# Substitutions in a nanobody against a gamma-glutamyl cyclotransferase

The target is gamma-L-glutamyl-butirosin B gamma-glutamyl cyclotransferase from Planctomycetaceae.

Target sequence: MFMNKRLPLFVFGTLRRGEVNHHYLAGRYERMIPATLAEYAVVDELMIDRVPGEKVSGELYFLRTDIYDDTMRHCDDLEEIPPGEIKGEWYERREVVVDTAEGEVTAWAYVAPD

Starting nanobody, numbered sequentially along the chain: AVQLQASGGGFVQPGGSLRLSCAASGFIEGLLSSNWFRQAPGKEREFVSEIFLKSGSTYYADSVKGRFTISRDNSKNTVYLQMNSLRAEDTATYYCAKFGRRAGGSAVEVYWGQGTQVTVSS

Backbone model:
Amino acid sequence: MFMNKRLPLFVFGTLRRGEVNHHYLAGRYERMIPATLAEYAVVDELMIDRVPGEKVSGELYFLRTDIYDDTMRHCDDLEEIPPGEIKGEWYERREVVVDTAEGEVTAWAYVAPD
Amino acid sequence: AVQLQASGGGFVQPGGSLRLSCAASGFIEGLLSSNWFRQAPGKEREFVSEIFLKSGSTYYADSVKGRFTISRDNSKNTVYLQMNSLRAEDTATYYCAKFGRRAGGSAVEVYWGQGTQVTVSS
């Protein structure tokens, strides 16, 4: 199995700036830009899933490379994704393409599992 | 109802140590993790440390890493924060919190405890 890519992280909910879990990211990223994830919608309070024609606004975080793995592991623990996995009971960490003012970017996002 | 009680605060000189305890009563559905936060006068509440129930993983704010240790005692339903090499900037009210995820929901609920004062001064 290929190792996990060190992609930026797209967040739409409690990890965003000003939200209750932002401390998982605060001080641990080099930059953040607004982003939109097309073909997804919020289908629960804090869950997104594929919905054709919809989109979800959020934030794209370019994490500090020196602590990338630690930061992502901490976020995965919050989302209850077991070590070495990309899929847990509540969320899957999926590669997605988000739209930004700088163009399309491939990112990780926590979404409803398939 | 869930009640969390933080204790063990006090006055200590720089370089000293304190051990905080967080005792819980009541049931938290889908208990995920136990946390320590702190708030100094005039500042925002900030994350200090977290321990996850399932994985046992521990996490620390950069400002306390290497000096503070979070742990739990399975037999007493108690979470501890061992604070060594204390500095003046560690002065704050320390709060414990527990994160839980209700069955059938994706939302994480946060349960806050009463705070305990830690003062580090010469």

All structures and binding outcomes here are computed predictions, and none has been tested by experiment.

## Round 1: Y59->R and F99->M

Against the target, the form with Y59->R and F99->M is predicted to perform far worse than the parent, the best design so far, which here is the starting nanobody.

In the parent's CDR2, Y59 lies against the target's helical residues R73, H74 and D77, hydrogen bonding to D77 and the backbone of R73. The binder's F99, in CDR3, only grazes the target. The variant cannot be placed reliably. Arginine may be unwelcome beside the target's positive R73, but either substitution could be responsible.

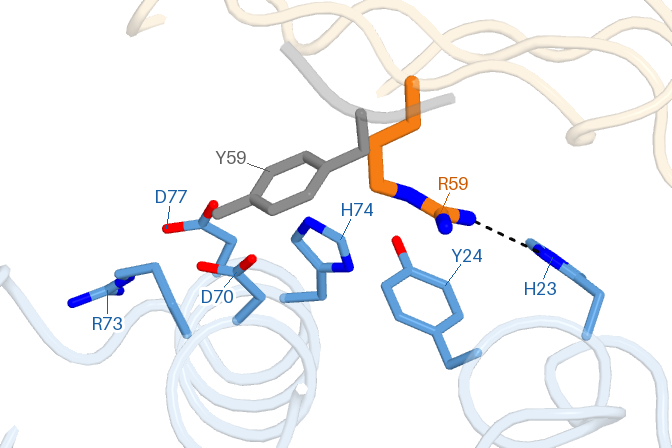
Y59->R near target H23, Y24, R73, H74 and D77, with the old side chain gray, the new one orange and target residues blue. Dashes in these pictures mark polar contacts in a single prediction; the description keeps to bonds found in a majority of the models.

## Round 2: F52->Y and Y59->L

Far weaker binding is computed for F52->Y with Y59->L.

The parent's F52, also in CDR2, rests on target H74, D77 and L78. Tyrosine adds a hydroxyl that may not fit there, while leucine at binder position 59 has neither a ring nor a hydrogen-bonding side chain. Both are plausible costs, though there is no dependable model of the complex to check them against.

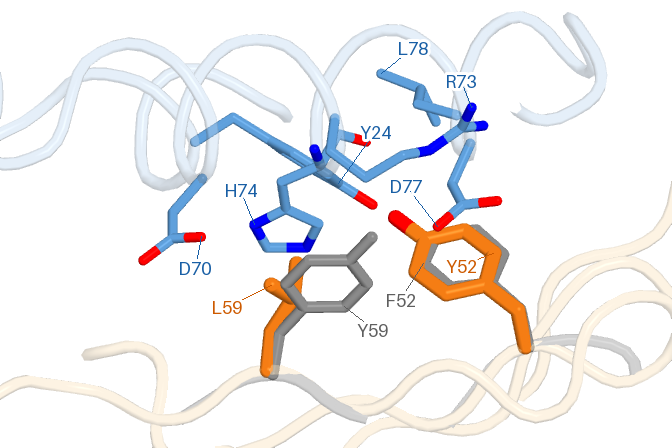
F52->Y and Y59->L, overlaid on the parent's bound position, near target Y24, R73, H74, D77 and L78.

## Round 3: L32->K and G105->I

The variant with L32->K and G105->I is expected to lose affinity.

In CDR1, L32 sits against target L78 and E80. Lysine forms a salt bridge with E80 but gives up L78, and the binder's R101 loses its hydrogen bond to the L78 backbone. In CDR3, I105 only brushes target E45 and W90. The new charge pair may not repay what is lost around L78.

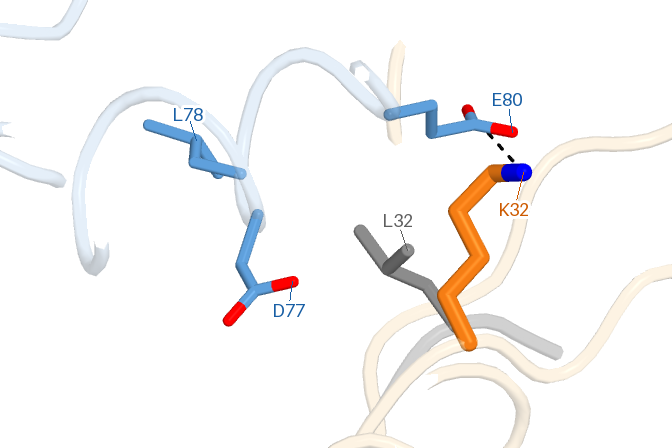
L32->K beside target D77, L78 and E80.

## Round 4: S57->G and V108->D

With S57->G and V108->D included, the binder is predicted to outbind the parent.

Position 57 in CDR2 stays in marginal contact with target D77. In CDR3, V108 has no stable contact, whereas aspartate lightly meets target T14, N21 and L46. The clearer changes lie elsewhere: binder F52 gains packing against target Y24, and framework K65 forms a salt bridge with target D70, although binder R101 leaves target W90. This suggests a small resettling of the interface, which cannot be credited to either substitution alone. Both pass into the new parent.

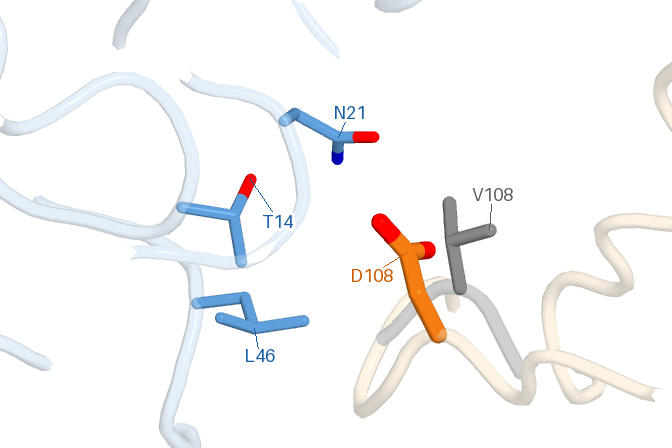
V108->D near target T14, N21 and L46.

## Round 5: Y59->E and V110->W

The form with Y59->E and V110->W is modelled as performing far worse than the parent.

Glutamate removes the binder's Y59 ring and would bring negative charge near target D70 and D77. In CDR3, tryptophan adds bulk where V110 only skims target V20. No reliable bound arrangement emerges, so the two effects cannot be separated.

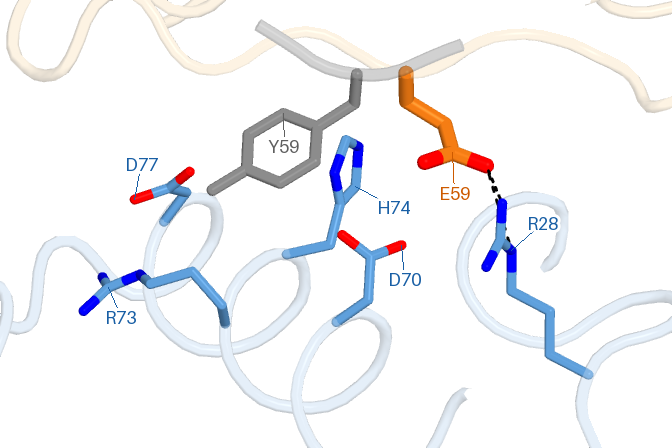
Y59->E among target R28, D70, R73, H74 and D77.

## Round 6: F52->V and S106->Y

For F52->V with S106->Y, computed binding is much weaker.

The binder's F52 now spans target Y24, H74, D77 and L78, while valine reaches only D77. Binder Y59 also loses its hydrogen bond to the backbone of target R73. In CDR3, tyrosine settles against target D44, which S106 only grazes in this parent. Valine is hydrophobic like phenylalanine, but seems too short to cover the same patch.

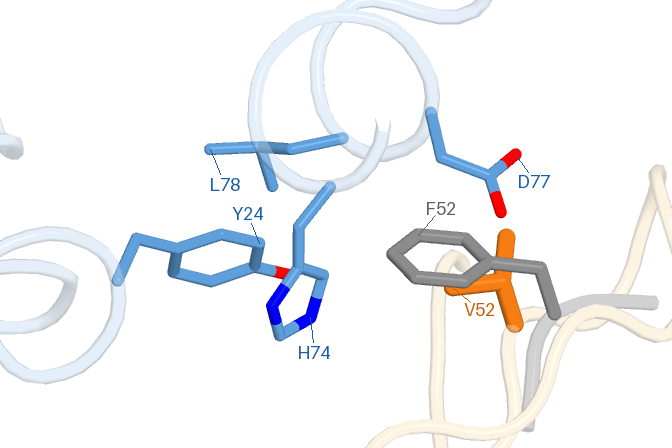
F52->V facing target Y24, H74, D77 and L78.

## Round 7: Y59->T and S106->K

The variant with Y59->T and S106->K is predicted to suffer a large loss of affinity.

Threonine keeps a hydroxyl at binder position 59, but probably holds it too close to the backbone to reach tyrosine's partners. Lysine at binder position 106 might seem suited to the target's nearby acidic D44 and E45, yet the complex is too uncertain to show any such pairing.

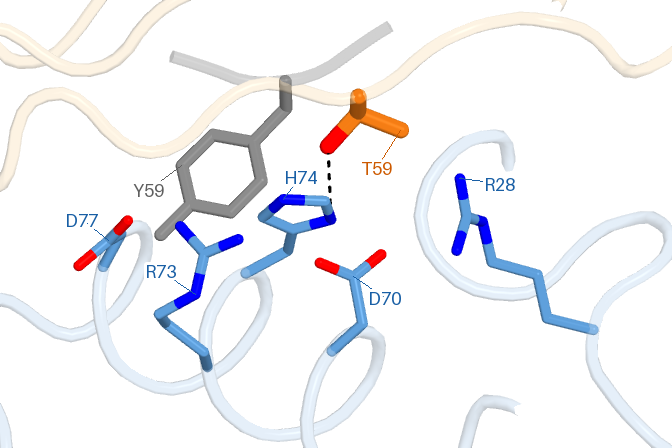
Y59->T near target R28, D70, R73, H74 and D77.

## Round 8: E50->Y

With E50->Y included, the binder is expected to fall far short of the parent.

In CDR2, E50 hydrogen bonds to target Y24 and H74. This substitution is enough by itself to leave the nanobody without a convincing placement. A likely reason is that a bulky, neutral ring cannot reproduce the carboxylate's hydrogen bonds in the same space.

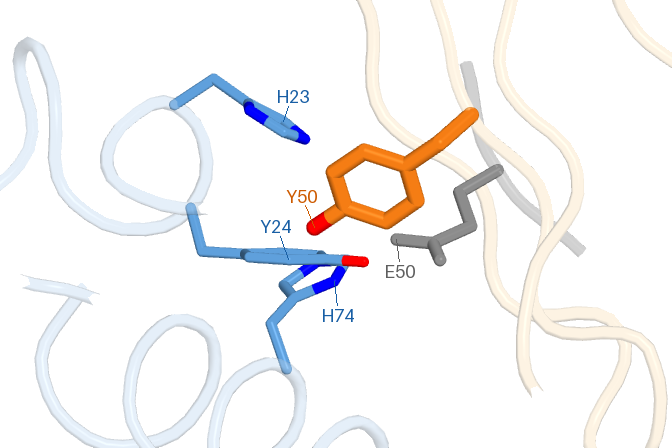
E50->Y beside target H23, Y24 and H74.

## Round 9: Y59->W and A107->D

Against the target, the form with Y59->W and A107->D is predicted to perform far worse than the parent.

Tryptophan keeps the packing on target R73, H74 and D77 and a hydrogen bond to D77, but lacks the bond to the R73 backbone. In CDR3, D107 loses alanine's faint contact with target E45 and L46. Framework salt bridges also disappear, from binder D62 to target R64 and from binder K65 to target D70. An aromatic ring alone may not suffice at position 59, although the aspartate could share the blame.

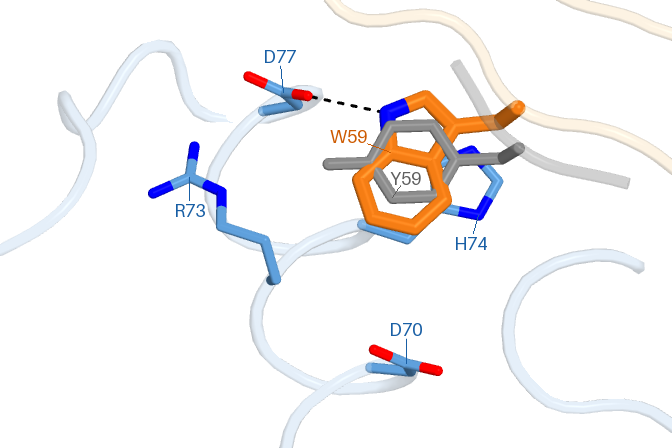
Y59->W against target D70, R73, H74 and D77.

## Round 10: F52->V and S106->R

Much weaker binding is computed for F52->V with S106->R.

Arginine lies against target M47 and Y91 and hydrogen bonds to Y91, while binder V110 gains packing on target V20. However, valine at binder position 52 again holds only target D77. Binder Y59 loses its grip on target R73, and framework F47 parts from target H74. New CDR3 contacts apparently cannot compensate for a loosened hold on this helix.

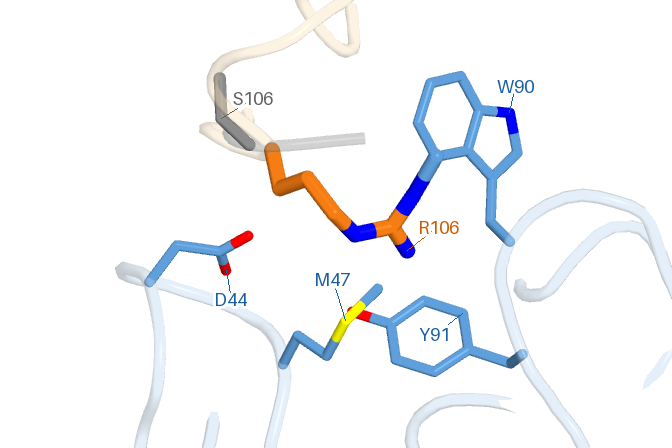
S106->R near target D44, M47, W90 and Y91.

## Round 11: F99->K and S106->G

The variant with F99->K and S106->G is expected to gain affinity.

In this parent, F99 leans on target H23. Lysine instead hydrogen bonds to target N21, H23 and Y24, which suggests that this polar patch favors a flexible donor over a nonpolar ring. Binder G106 makes only glancing contact with target L46 and Y91. Lysine offers the more visible explanation, but it is not tested alone. Both substitutions are carried forward.

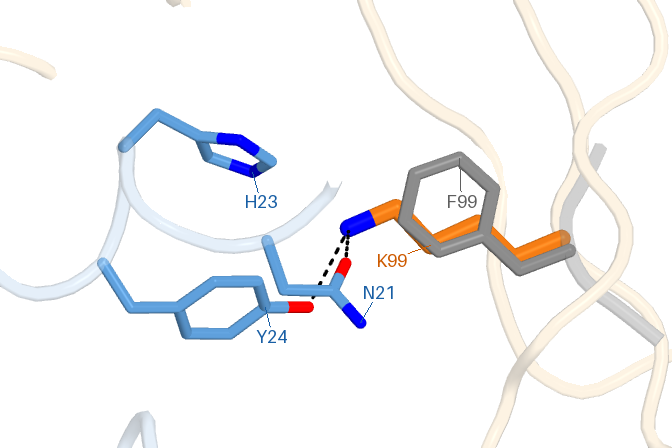
F99->K beside target N21, H23 and Y24.

## Round 12: E50->G and F52->V

A binder carrying E50->G and F52->V is predicted to underperform the parent by a wide margin.

Glycine removes the side chain that hydrogen bonds to target Y24 and H74, and valine removes the ring that covers those same residues. No trustworthy complex results, consistent with stripping polar and nonpolar support from one patch.

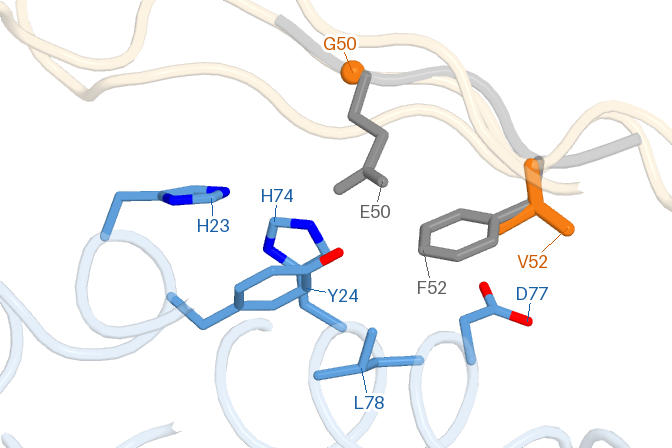
E50->G and F52->V, overlaid on the parent's bound position, near target H23, Y24, H74, D77 and L78.

## Round 13: V110->Y

Against the target, the V110->Y form is predicted to perform better than the parent.

Valine hardly reaches target V20, whereas tyrosine packs against it and hydrogen bonds to N21 in the same loop. Binder K99 gains contact with target L78 and loses its bond to target H23, while binder L32 releases L78. The gain belongs to this single substitution, probably because tyrosine offers both a nonpolar surface and a polar tip. It joins the parent.

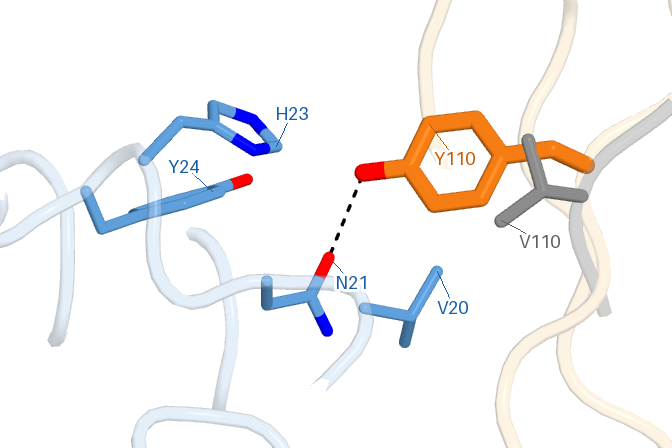
V110->Y near target V20, N21, H23 and Y24.

## Round 14: S55->T

Computed binding is essentially unaltered by S55->T.

Both side chains at this CDR2 position hydrogen bond to target D77. Threonine, with its extra methyl group, also packs against D77, to no evident benefit. The shared hydroxyl may be what counts, and the parent keeps serine.

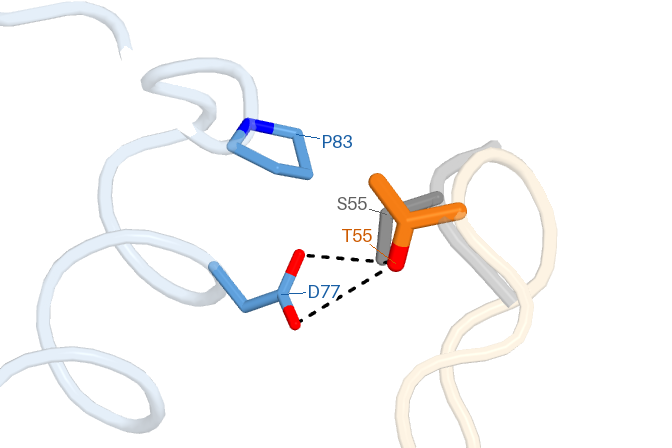
S55->T beside target D77 and P83.

## Round 15: G106->N

The G106->N variant is expected to keep about the affinity of the parent.

Glycine and asparagine both just brush the target's loop residues E45 and L46. With no firm contact made or broken, this position seems to have room for either. The parent retains glycine.

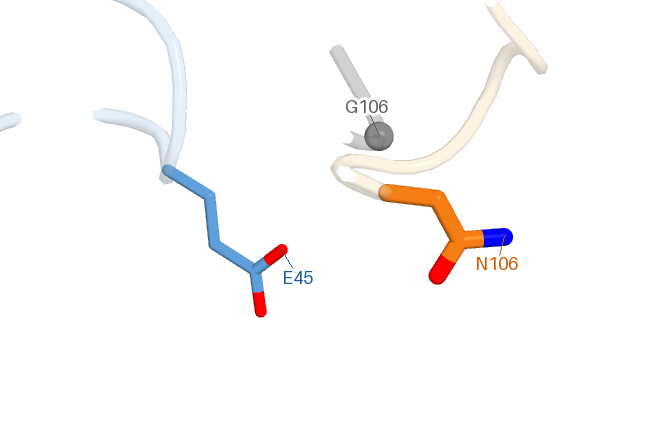
G106->N near target E45.

## Round 16: F52->M and G104->P

With F52->M and G104->P included, the binder is predicted to underperform the parent.

Methionine retains contact with target D77 but loses Y24, H74 and L78, suggesting that a flexible chain is a poor stand-in for the flat ring. In CDR3, proline trades glycine's slight contact with target D44 for packing on target W90. Proline also restricts the backbone, so its own effect could go either way.

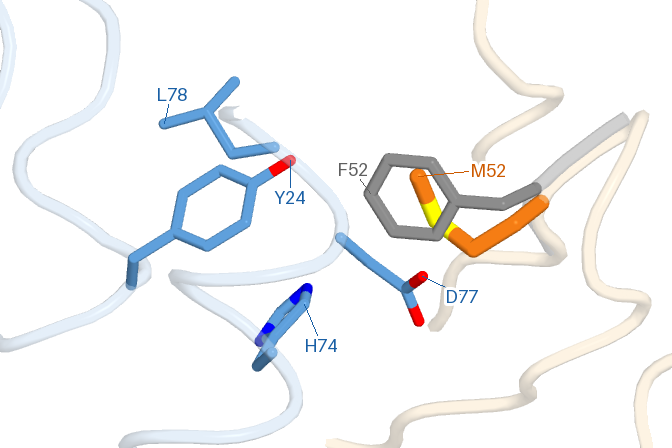
F52->M facing target Y24, H74, D77 and L78.

## Round 17: Y59->D

The Y59->D form is modelled as performing far worse than the parent.

Here binder position 59 changes alone, and the nanobody no longer finds a well-defined place on the target. Aspartate is probably too short to replace tyrosine's packing and hydrogen bonds, and target D77 may repel it. This supports the loss of tyrosine as a common factor in the earlier paired substitutions at this position.

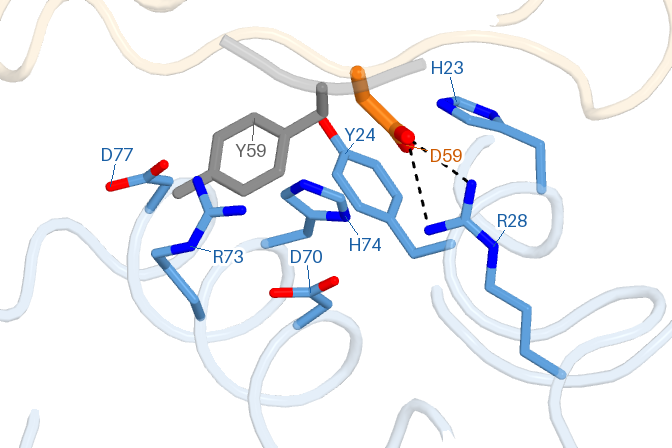
Y59->D among target R28, D70, R73, H74 and D77.

## Round 18: L32->R and Y110->V

For L32->R with Y110->V, computed binding is far weaker.

Arginine keeps leucine's packing on target E80, adding a salt bridge to it and a hydrogen bond to the backbone of target L78. Meanwhile, binder R101 loses its own bond to that backbone and regains target W90, and binder K99 leaves L78. Valine gives up tyrosine's hold on target V20 and N21. Reversing round 13 probably explains part of the drop, and the two arginines may also compete for one site.

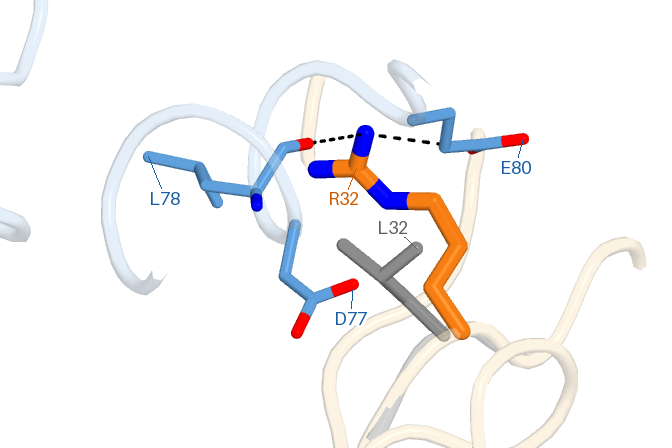
L32->R beside target D77, L78 and E80.

## Round 19: K54->Y and Y59->N

The variant with K54->Y and Y59->N is predicted to lose a great deal of affinity.

In CDR2, K54 forms a salt bridge with target E80, which neutral tyrosine cannot maintain. Asparagine at binder position 59 can hydrogen bond, but lacks the ring that lies along the target's helix. The variant's placement is too uncertain to say which loss matters more.

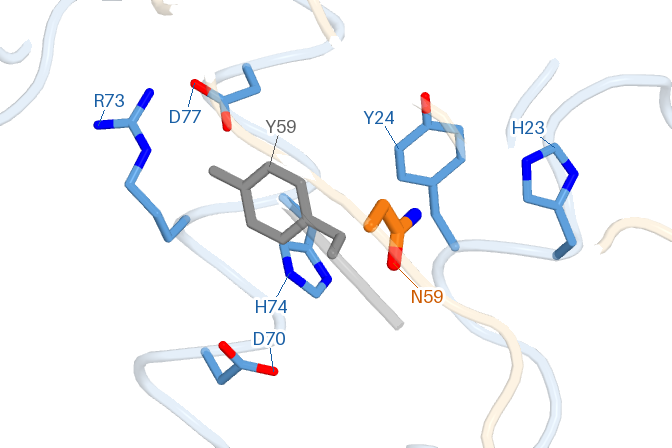
Y59->N near target D70, R73, H74 and D77.

## The final design and what the target favors

The best design is the parent established in round 13. It carries S57->G, F99->K, S106->G, V108->D and V110->Y, has a confidently modelled interface, and is predicted to bind far better than the start.

Final sequence: AVQLQASGGGFVQPGGSLRLSCAASGFIEGLLSSNWFRQAPGKEREFVSEIFLKSGGTYYADSVKGRFTISRDNSKNTVYLQMNSLRAEDTATYYCAKKGRRAGGGADEYYWGQGTQVTVSS

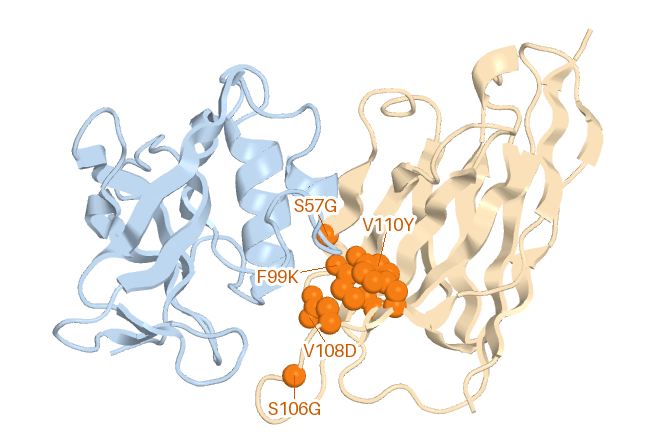
The final complex, with the target pale blue, the binder pale orange and side chains that differ from the start as orange spheres.

The predictions favor a CDR2 closely matched to the target's helical surface at Y24, R73, H74, D77 and L78. On the binder, that means glutamate at 50 for hydrogen bonds, phenylalanine at 52 for broad packing, and tyrosine at 59 for both. Single substitutions support E50 and Y59, while the case for F52 rests on paired ones. Either serine or threonine serves at 55.

Around this core, the binder's F37 and F47 cover target H23. Complementary charges link binder D62 to target R28 and R64, binder K65 to target D70, and binder K54 and R101 to target E80. In CDR3, the favored design surrounds target N21 with hydrogen-bonding side chains: lysine at 99, aspartate at 108 and tyrosine at 110. Of these, only tyrosine is shown to help on its own. Binder position 106 accepts glycine or asparagine.

The predictions argue against replacing the binder's E50 or Y59, or trading the F52 ring for a nonaromatic side chain. They give no support to positive charge at position 32, though it appears only in paired substitutions. Above all, they disfavor adding contacts at the edge of the site at the expense of those at its center.